A nanobody against rifampin ADP-ribosyl transferase, one mutant at a time

The surface this nanobody covers is mostly beta strand and adjoining loop, with exposed hydrophobic side chains set among charged ones. It belongs to rifampin ADP-ribosyl transferase from Lactobacillales.

Target sequence: MEKVHDEGPFYHGTKAELKIGDYLRAGFVSNYDSRVTMNHIYFTALKDGAGFAAQIAAGKAEVPHVYLVEPTGPYENDPNVTDKKFSGNPTRSYRSTAPLKVIAEVTDWTRQPQDKIDILRKKITTRATNSKTAIIN

Starting nanobody: EVQLVESGGGLVQPGGSLTLSCAASGFTVSSYFMAWYRQAPGKKRELVAGIRRNGSPFYMDSVKGRFTISRDNAKNSVYLQMNSLRAEDTAVYYCAAYGYNDDDPRDYWGQGTLVTVSS

Predicted structure:
């Protein structure tokens, strides 16, 4: 069990429209592999990282949202990005089986151009169908 | 049974200071995520600052360096020290509490205290 020393603030990027006070829980189908139901809820201490995730989730058709969130229970480094291309957890990405409390929407995050998002969504879909890129759930 | 009561609002000149207080009853402030929000006329309610159960504070960029949130467990109270006040800080300020137990979905709010920054 890894100890996490990052105390935030933390952000969650999503296409879902949430309200202050909502609980955001695990159990959604993975945005990266539709065959996988995620058993963790994911968050990051990097506001622009959450913004990128929101744009990936929303695509062309939906509005990306970034929320300031507070984890309600223990959390750990996201194993899908920890000690991968770079050592450690440079994206400061975490996951928890406990819900996140939504405490504010933030709008001052950096947007990537939509054509870049579209290219990356296609790459993610292709990777998900490749056995060497399996999601760690 | 649960109450949050804000106090300390008032009229202050730009550059001035105020301390807001939030007295809690019916729960222990150190068991909750405590926050200050504000709402200016014609605007949406916005987060100002928060303090976690472990005492770790955080601030929105608009107030960082000027405002300090603190907690006094003995008095079961949370404070917002507001320095270098500006006209755009004029708002009703609300104290809020969020529990960590998802079996209690309630958010608790005070009635608010008005801060007016005017020359």
């Amino acid at each position: 069990m890894e100890k996490v020393h990052d105390e935030g603030p933390f952000y969650h990027g999503t296409k879902a429209e949430l309200k202050i006070g909502d609980y955001l829980r695990a159990g959604f189908v993975s945005n990266y592999d539709s065959r996988v139901t995620m058993n963790h809820i994911y968050f990051t201490a990097l506001k622009d990282g959450a913004g990128f995730a929101a744009q990936i989730a929303a695509g062309k058709a939906e509005v990306p949202h970034v929320y300031l969130v507070e984890p309600t229970g223990p959390y750990e480094n996201d194993p899908n990005v920890t000690d991968k291309k770079f050592s450690g957890n440079p994206t400061r990405s975490y996951r928890s089986t406990a819900p996140l409390k939504v405490i504010a929407e933030v709008t001052d995050w950096t947007r990537q151009p939509q054509d870049k998002i579209d290219i990356l969504r296609k790459k993610i879909t292709t990777r998900a169908t490749n056995s060497k890129t399996a999601i760690i759930n | 049974e649960v109450q949050l009561v804000e106090s300390g609002g008032g009229l202050v000149q730009p550059g001035g200071s105020l301390t807001l207080s939030c007295a809690a009853s019916g729960f222990t402030v150190s068991s909750y995520f405590m926050a200050w929000y504000r709402q200016a006329p014609g605007k949406k309610r916005e987060l100002v600052a928060g303090i976690r159960r472990n005492g770790s504070p955080f601030y929105m960029d608009s107030v960082k360096g000027r405002f300090t949130i603190s907690r006094d467990n003995a008095k079961n109270s949370v404070y917002l020290q507001m320095n270098s006040l500006r006209a755009e800080d004029t708002a009703v300020y609300y104290c809020a509490a969020y529990g960590y137990n998802d079996d209690d979905p309630r958010d608790y709010w005070g009635q608010g205290t008005l801060v007016t920054v005017s020359s």

Every structure and binding effect below is computed, and none is measured. Numbering runs sequentially along each chain, without an antibody scheme. Mutations are always in the binder, and each mutant is made from the running best and compared with it.

The first mutant has Y to N at position 100 and D to V at position 102, both in CDR3. The starting design has no reliable modelled pose, so neither old residue has contacts to describe. If you make these mutations, predicted binding stays about where it was. The mutant cannot be placed confidently either, and the start remains the running best.

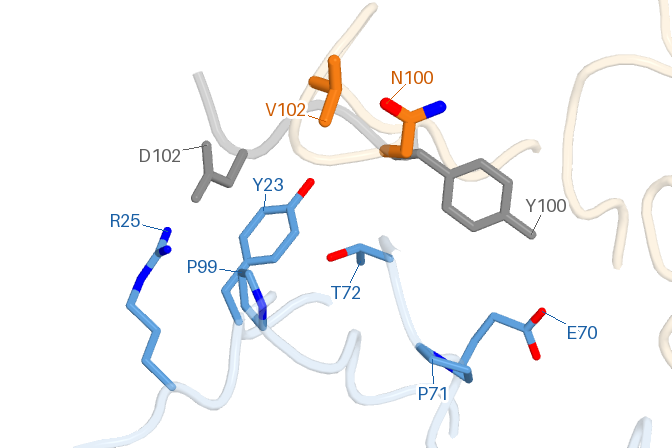
Y to N at position 100 and D to V at position 102, with old side chains gray, new ones orange, and target residues, including Y23, E70, T72 and P99, blue. The close-ups each come from a single predicted structure, whose polar contacts are dashed; the text follows the consensus of the predictions, so the two can differ.

Next is F to W at position 58, in CDR2, again with no dependable contacts for the old residue. The predicted verdict is reduced binding. There is still no trustworthy pose to explain why, and F58 stays.

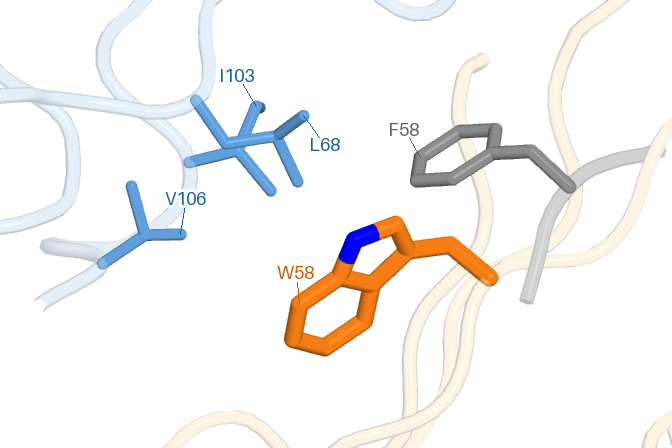
F to W at position 58, with target L68, I103 and V106.

Now take F to Y at position 33, in CDR1, with D to P at position 102. What the old residues touch is likewise unknown. This binder is predicted to be far tighter than the running best and replaces it. A clear pose appears, with binder Y33 against target E70 and I103, and binder P102 against target P99. Tyrosine plausibly suits that half polar, half greasy spot, while proline may stiffen CDR3 and removes a negative charge near a rather acidic surface. The two arrive together, so neither gets sole credit.

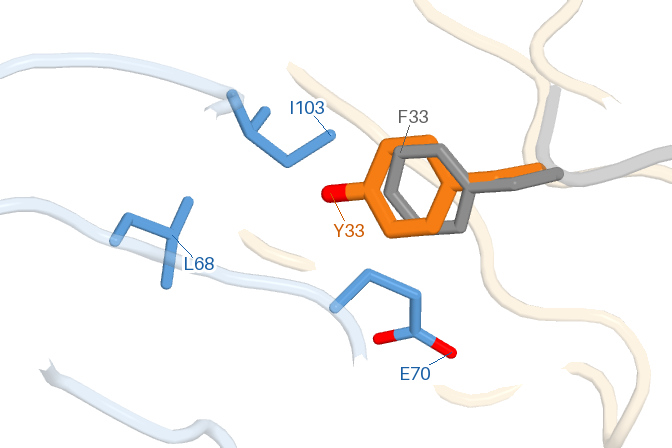
F to Y at position 33, with target L68, E70 and I103.

The next mutant has Y to L at position 33 and P to S at position 102, replacing the ring on target E70 and I103 and the proline on target P99. This sequence is predicted to bind far more loosely. L33 keeps E70 but loses I103, and S102 rests on target Y23 instead. Contacts shift elsewhere too: binder S56 replaces N54 in hydrogen bonding to target E7, binder M60 meets target L68, and binder D61 forms a salt bridge with target K47. Apparently these do not make up for the lost packing.

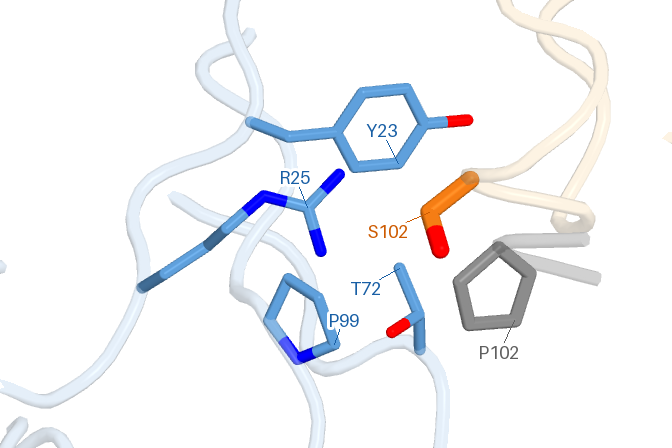
P to S at position 102, with target Y23, R25, T72 and P99.

Then comes Y to N at position 100 with P to W at position 102. Binder Y100 hydrogen bonds to target E70 and lies against E70 and T72, while P102 touches target P99. With these mutations in place, predicted binding falls. N100 keeps only T72, W102 reaches target G73, P74 and A98, and binder N101 takes over P99. Asparagine is probably too short to reach E70, a cost that may have been hidden in the first mutant, which had no settled pose. Losing the proline could also contribute.

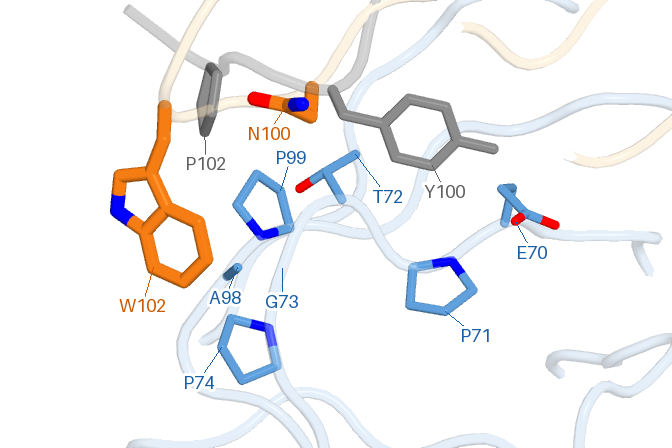
Y to N at position 100 and P to W at position 102, with target E70, T72, G73, P74, A98 and P99.

Consider R to Y at position 52, in CDR2, with G to A at position 99, in CDR3. Binder R52 lies along target E7, hydrogen bonds to its backbone and forms a salt bridge with target E70. G99 only grazes target Y23. Introducing the pair is expected to lower binding sharply, and the pose becomes uncertain. A neutral tyrosine cannot replace a positive charge between two glutamates, which is a likely cause, though the alanine is not tested separately.

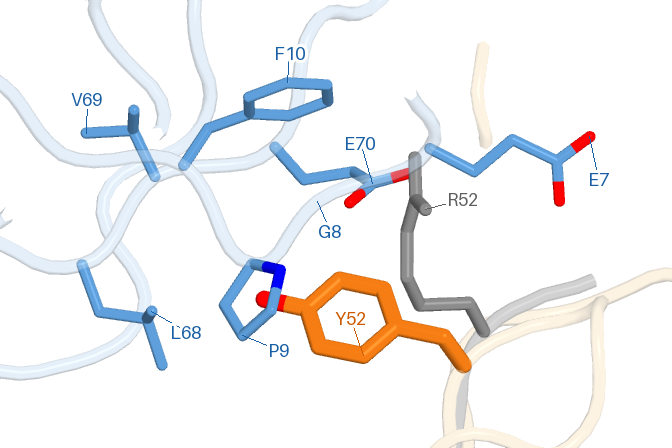
R to Y at position 52, with target E7, P9, L68 and E70.

Another mutant has Y to I at position 33 and F to I at position 58. The tyrosine sits on target E70 and I103, and the phenylalanine on target P9 and L68. If you make both mutations, predicted binding goes down a long way. I33 keeps both partners, but I58 loses P9, and binder N54 loses its bond to target E7. Binder Y98 picks up target I20 and G21. Short, branched side chains probably cover these patches less well than flat rings do.

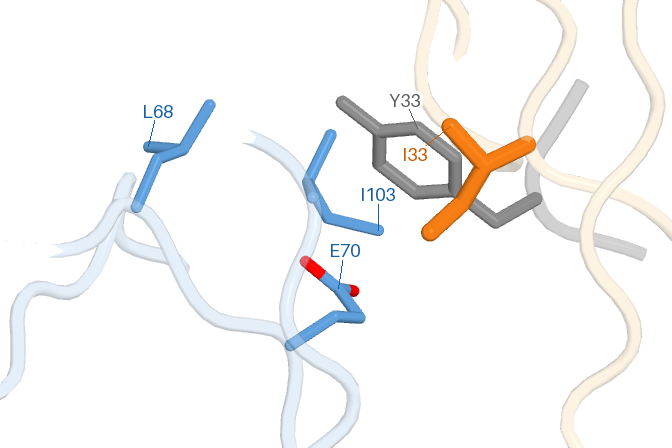
Y to I at position 33, with target L68, E70 and I103.

Next, R to Y at position 52 is paired with P to V at position 105, in CDR3. The arginine engages target E7 and E70, and the proline rests on target Y23. The computed verdict is greatly reduced binding, with no reliable pose. Two mutants sharing Y52 now behave alike, which points toward that tyrosine without isolating it.

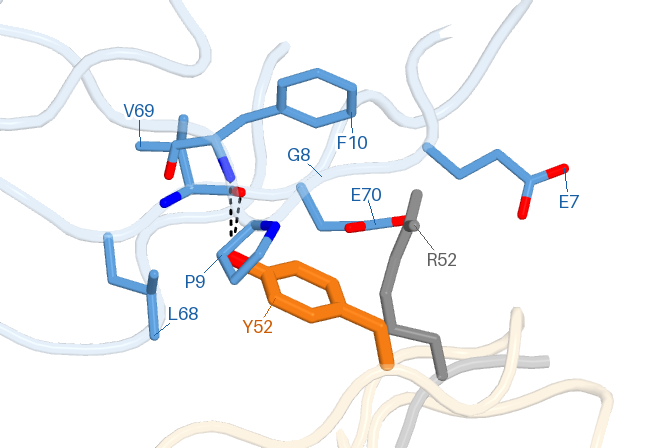
R to Y at position 52, with target residues E7 to F10 and L68 to E70.

Y to W at position 33 comes alone, changing the ring that lies on target E70 and I103. The binder is predicted to be far looser than the running best. W33 still touches both, and the backbone of binder G99 gains a hydrogen bond to target Y23, but binder F58 comes off target P9. The larger ring may nudge CDR2 out of position. Taken with the leucine and isoleucine mutants, this suggests a site that is particular about size and shape.

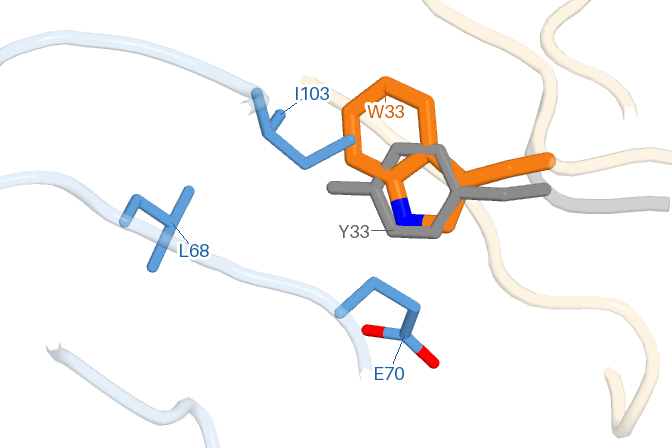
Y to W at position 33, with target L68, E70 and I103.

Now try N to W at position 54, in CDR2, with Y to A at position 100. N54 hydrogen bonds to target E7, and Y100 engages target E70 and T72. The sequence is modelled as binding much more loosely, and it has no dependable pose. Both mutations replace a hydrogen bond partner of a target glutamate, which may explain the drop, although the bulk of tryptophan could matter too.

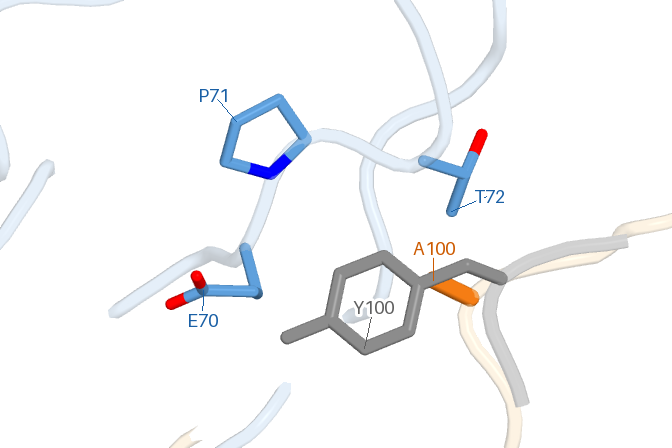
Y to A at position 100, with target E70, P71 and T72.

The next pair is R to K at position 52 and P to I at position 105, where the old residues touch target E7 and E70, and target Y23, respectively. With these in place, predicted binding rises, and both carry forward into the running best. K52 keeps the E7 backbone bond and the E70 salt bridge, though it no longer lies along E7. I105 makes no consistent contact here, and binder Y100 loses target T72. Keeping the positive charge probably explains why lysine is tolerated, but the contacts do not explain the gain.

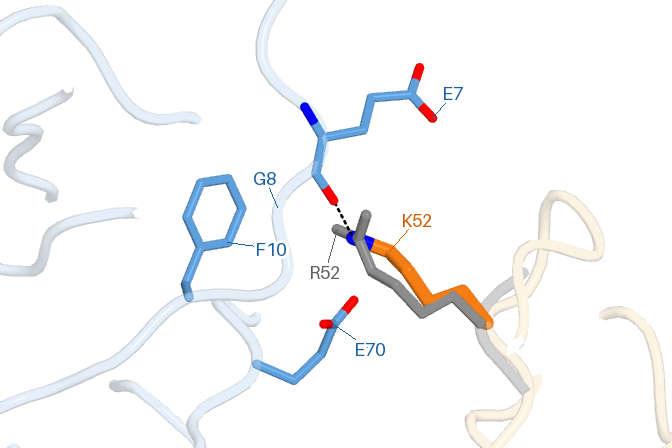
R to K at position 52, with target E7, G8, F10 and E70.

On that background come G to A at position 99 and D to N at position 104. Both old residues only brush target Y23. Introducing them is expected to leave binding about the same, so the running best is kept. A99 grazes target T72, N104 has no stable partner, and binder D107 gains a hydrogen bond to Y23. Neither side chain seems to carry much of the interface, which further implicates Y52 in the earlier mutant containing A99.

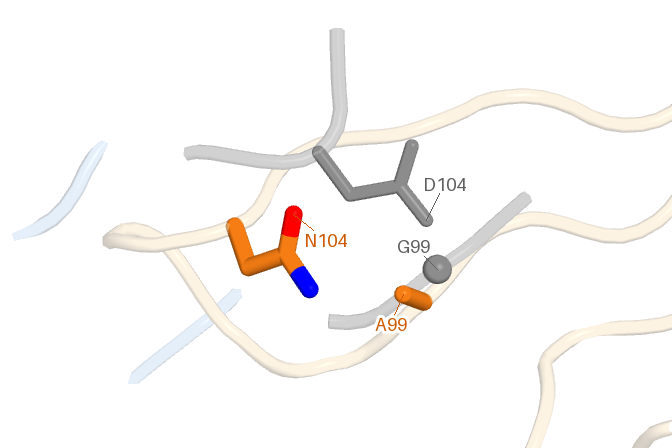
G to A at position 99 and D to N at position 104, with no target residue near enough to draw.

Then there is Y to L at position 33 with Y to D at position 100. Both tyrosines touch target E70, Y100 with a hydrogen bond, and Y33 also covers target I103. If you make these mutations, predicted binding drops steeply. L33 again loses I103, and D100 merely skims target Y23 and T72, although binder N101 and P102 gain contacts with Y23. Beyond the loss of two rings, an aspartate near E70 probably adds charge repulsion.

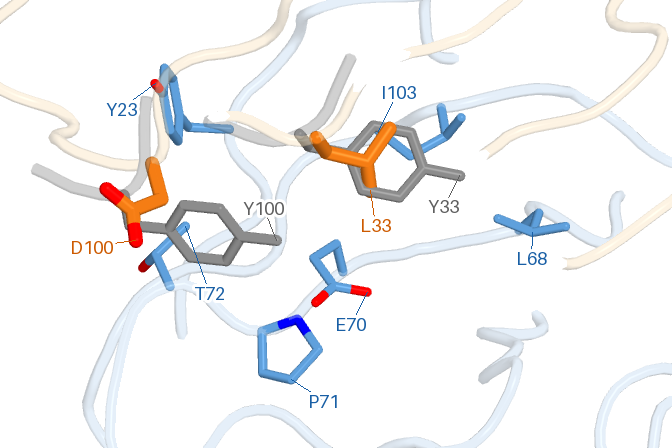
Y to L at position 33 and Y to D at position 100, with target Y23, E70, T72 and I103.

Take K to L at position 52 with F to W at position 58. The lysine holds target E70 and the E7 backbone, and the phenylalanine covers target P9 and L68. The predicted verdict is much weaker binding, and the binder can no longer be placed with confidence. Leucine can make neither of the lysine's polar contacts, and W58 alone was unfavorable in the starting design, so both may contribute.

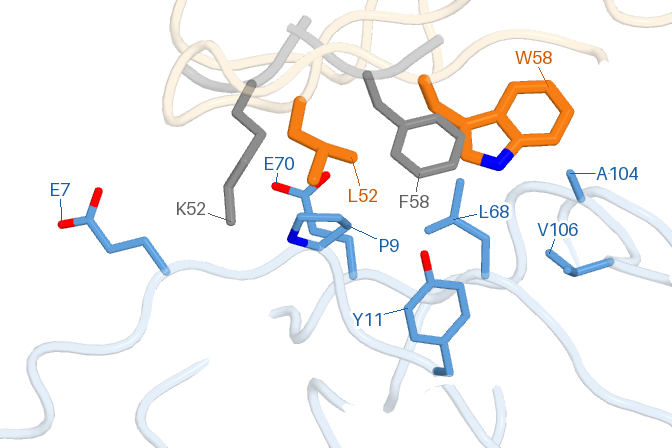
K to L at position 52 and F to W at position 58, with target E7, P9, L68 and E70.

Y to L at position 98, in CDR3, replaces a ring lying against target K101 and I103. This binder is predicted to be tighter than the running best and takes its place. L98 sits against target I20 and I103, the backbone of binder G99 hydrogen bonds to target Y23 and K101, and binder Y100 regains target T72. Leucine plausibly fits the two isoleucines well and, being smaller, lets the neighboring backbone settle against the target.

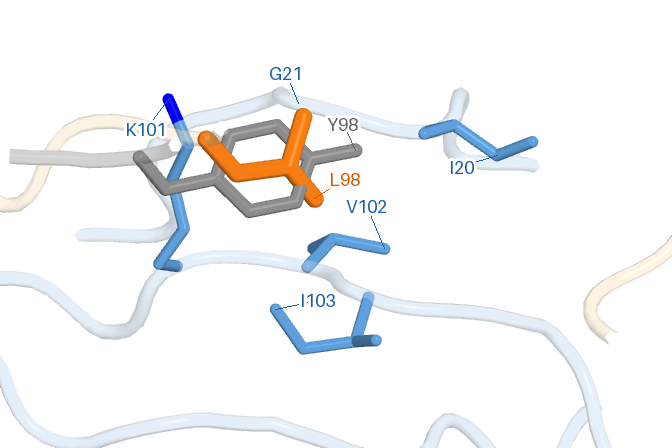
Y to L at position 98, with target I20, K101 and I103.

That mutant is the overall best, with a confidently modelled interface and far better predicted binding than the start. It carries F to Y at position 33, R to K at position 52, Y to L at position 98, D to P at position 102 and P to I at position 105.

Final sequence: EVQLVESGGGLVQPGGSLTLSCAASGFTVSSYYMAWYRQAPGKKRELVAGIKRNGSPFYMDSVKGRFTISRDNAKNSVYLQMNSLRAEDTAVYYCAALGYNPDDIRDYWGQGTLVTVSS

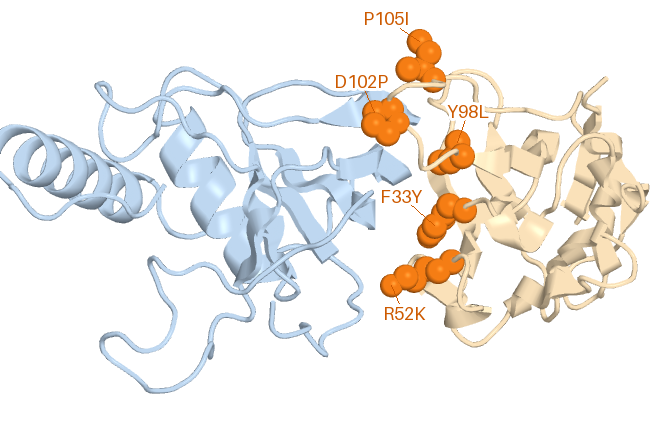
The whole final complex, with the target pale blue, the binder pale orange, and side chains that differ from the start as orange spheres.

The predictions favor a binder that surrounds target E70, with tyrosines at positions 33 and 100 and a positive side chain at 52. Lysine at 52 also holds the backbone of target E7, a residue that binder N54 hydrogen bonds to as well.

They also favor well-sized nonpolar cover: phenylalanine at 58 for target P9 and L68, and leucine at 98 for target I20 and I103, a patch shared with the unmutated framework residues Y37, L47 and W109. In the final model, CDR3 meets target Y23 through the backbones of G99 and N101 and the side chains of P102 and I105, though those two side chains are never tested alone.

What the predictions suggest avoiding is a neutral residue at 52, tryptophan at 33 or 58, an aliphatic replacement for either of those rings, and a short or acidic side chain at 100. Only the tryptophan warnings rest on single mutations, so treat the others as inferences from pairs.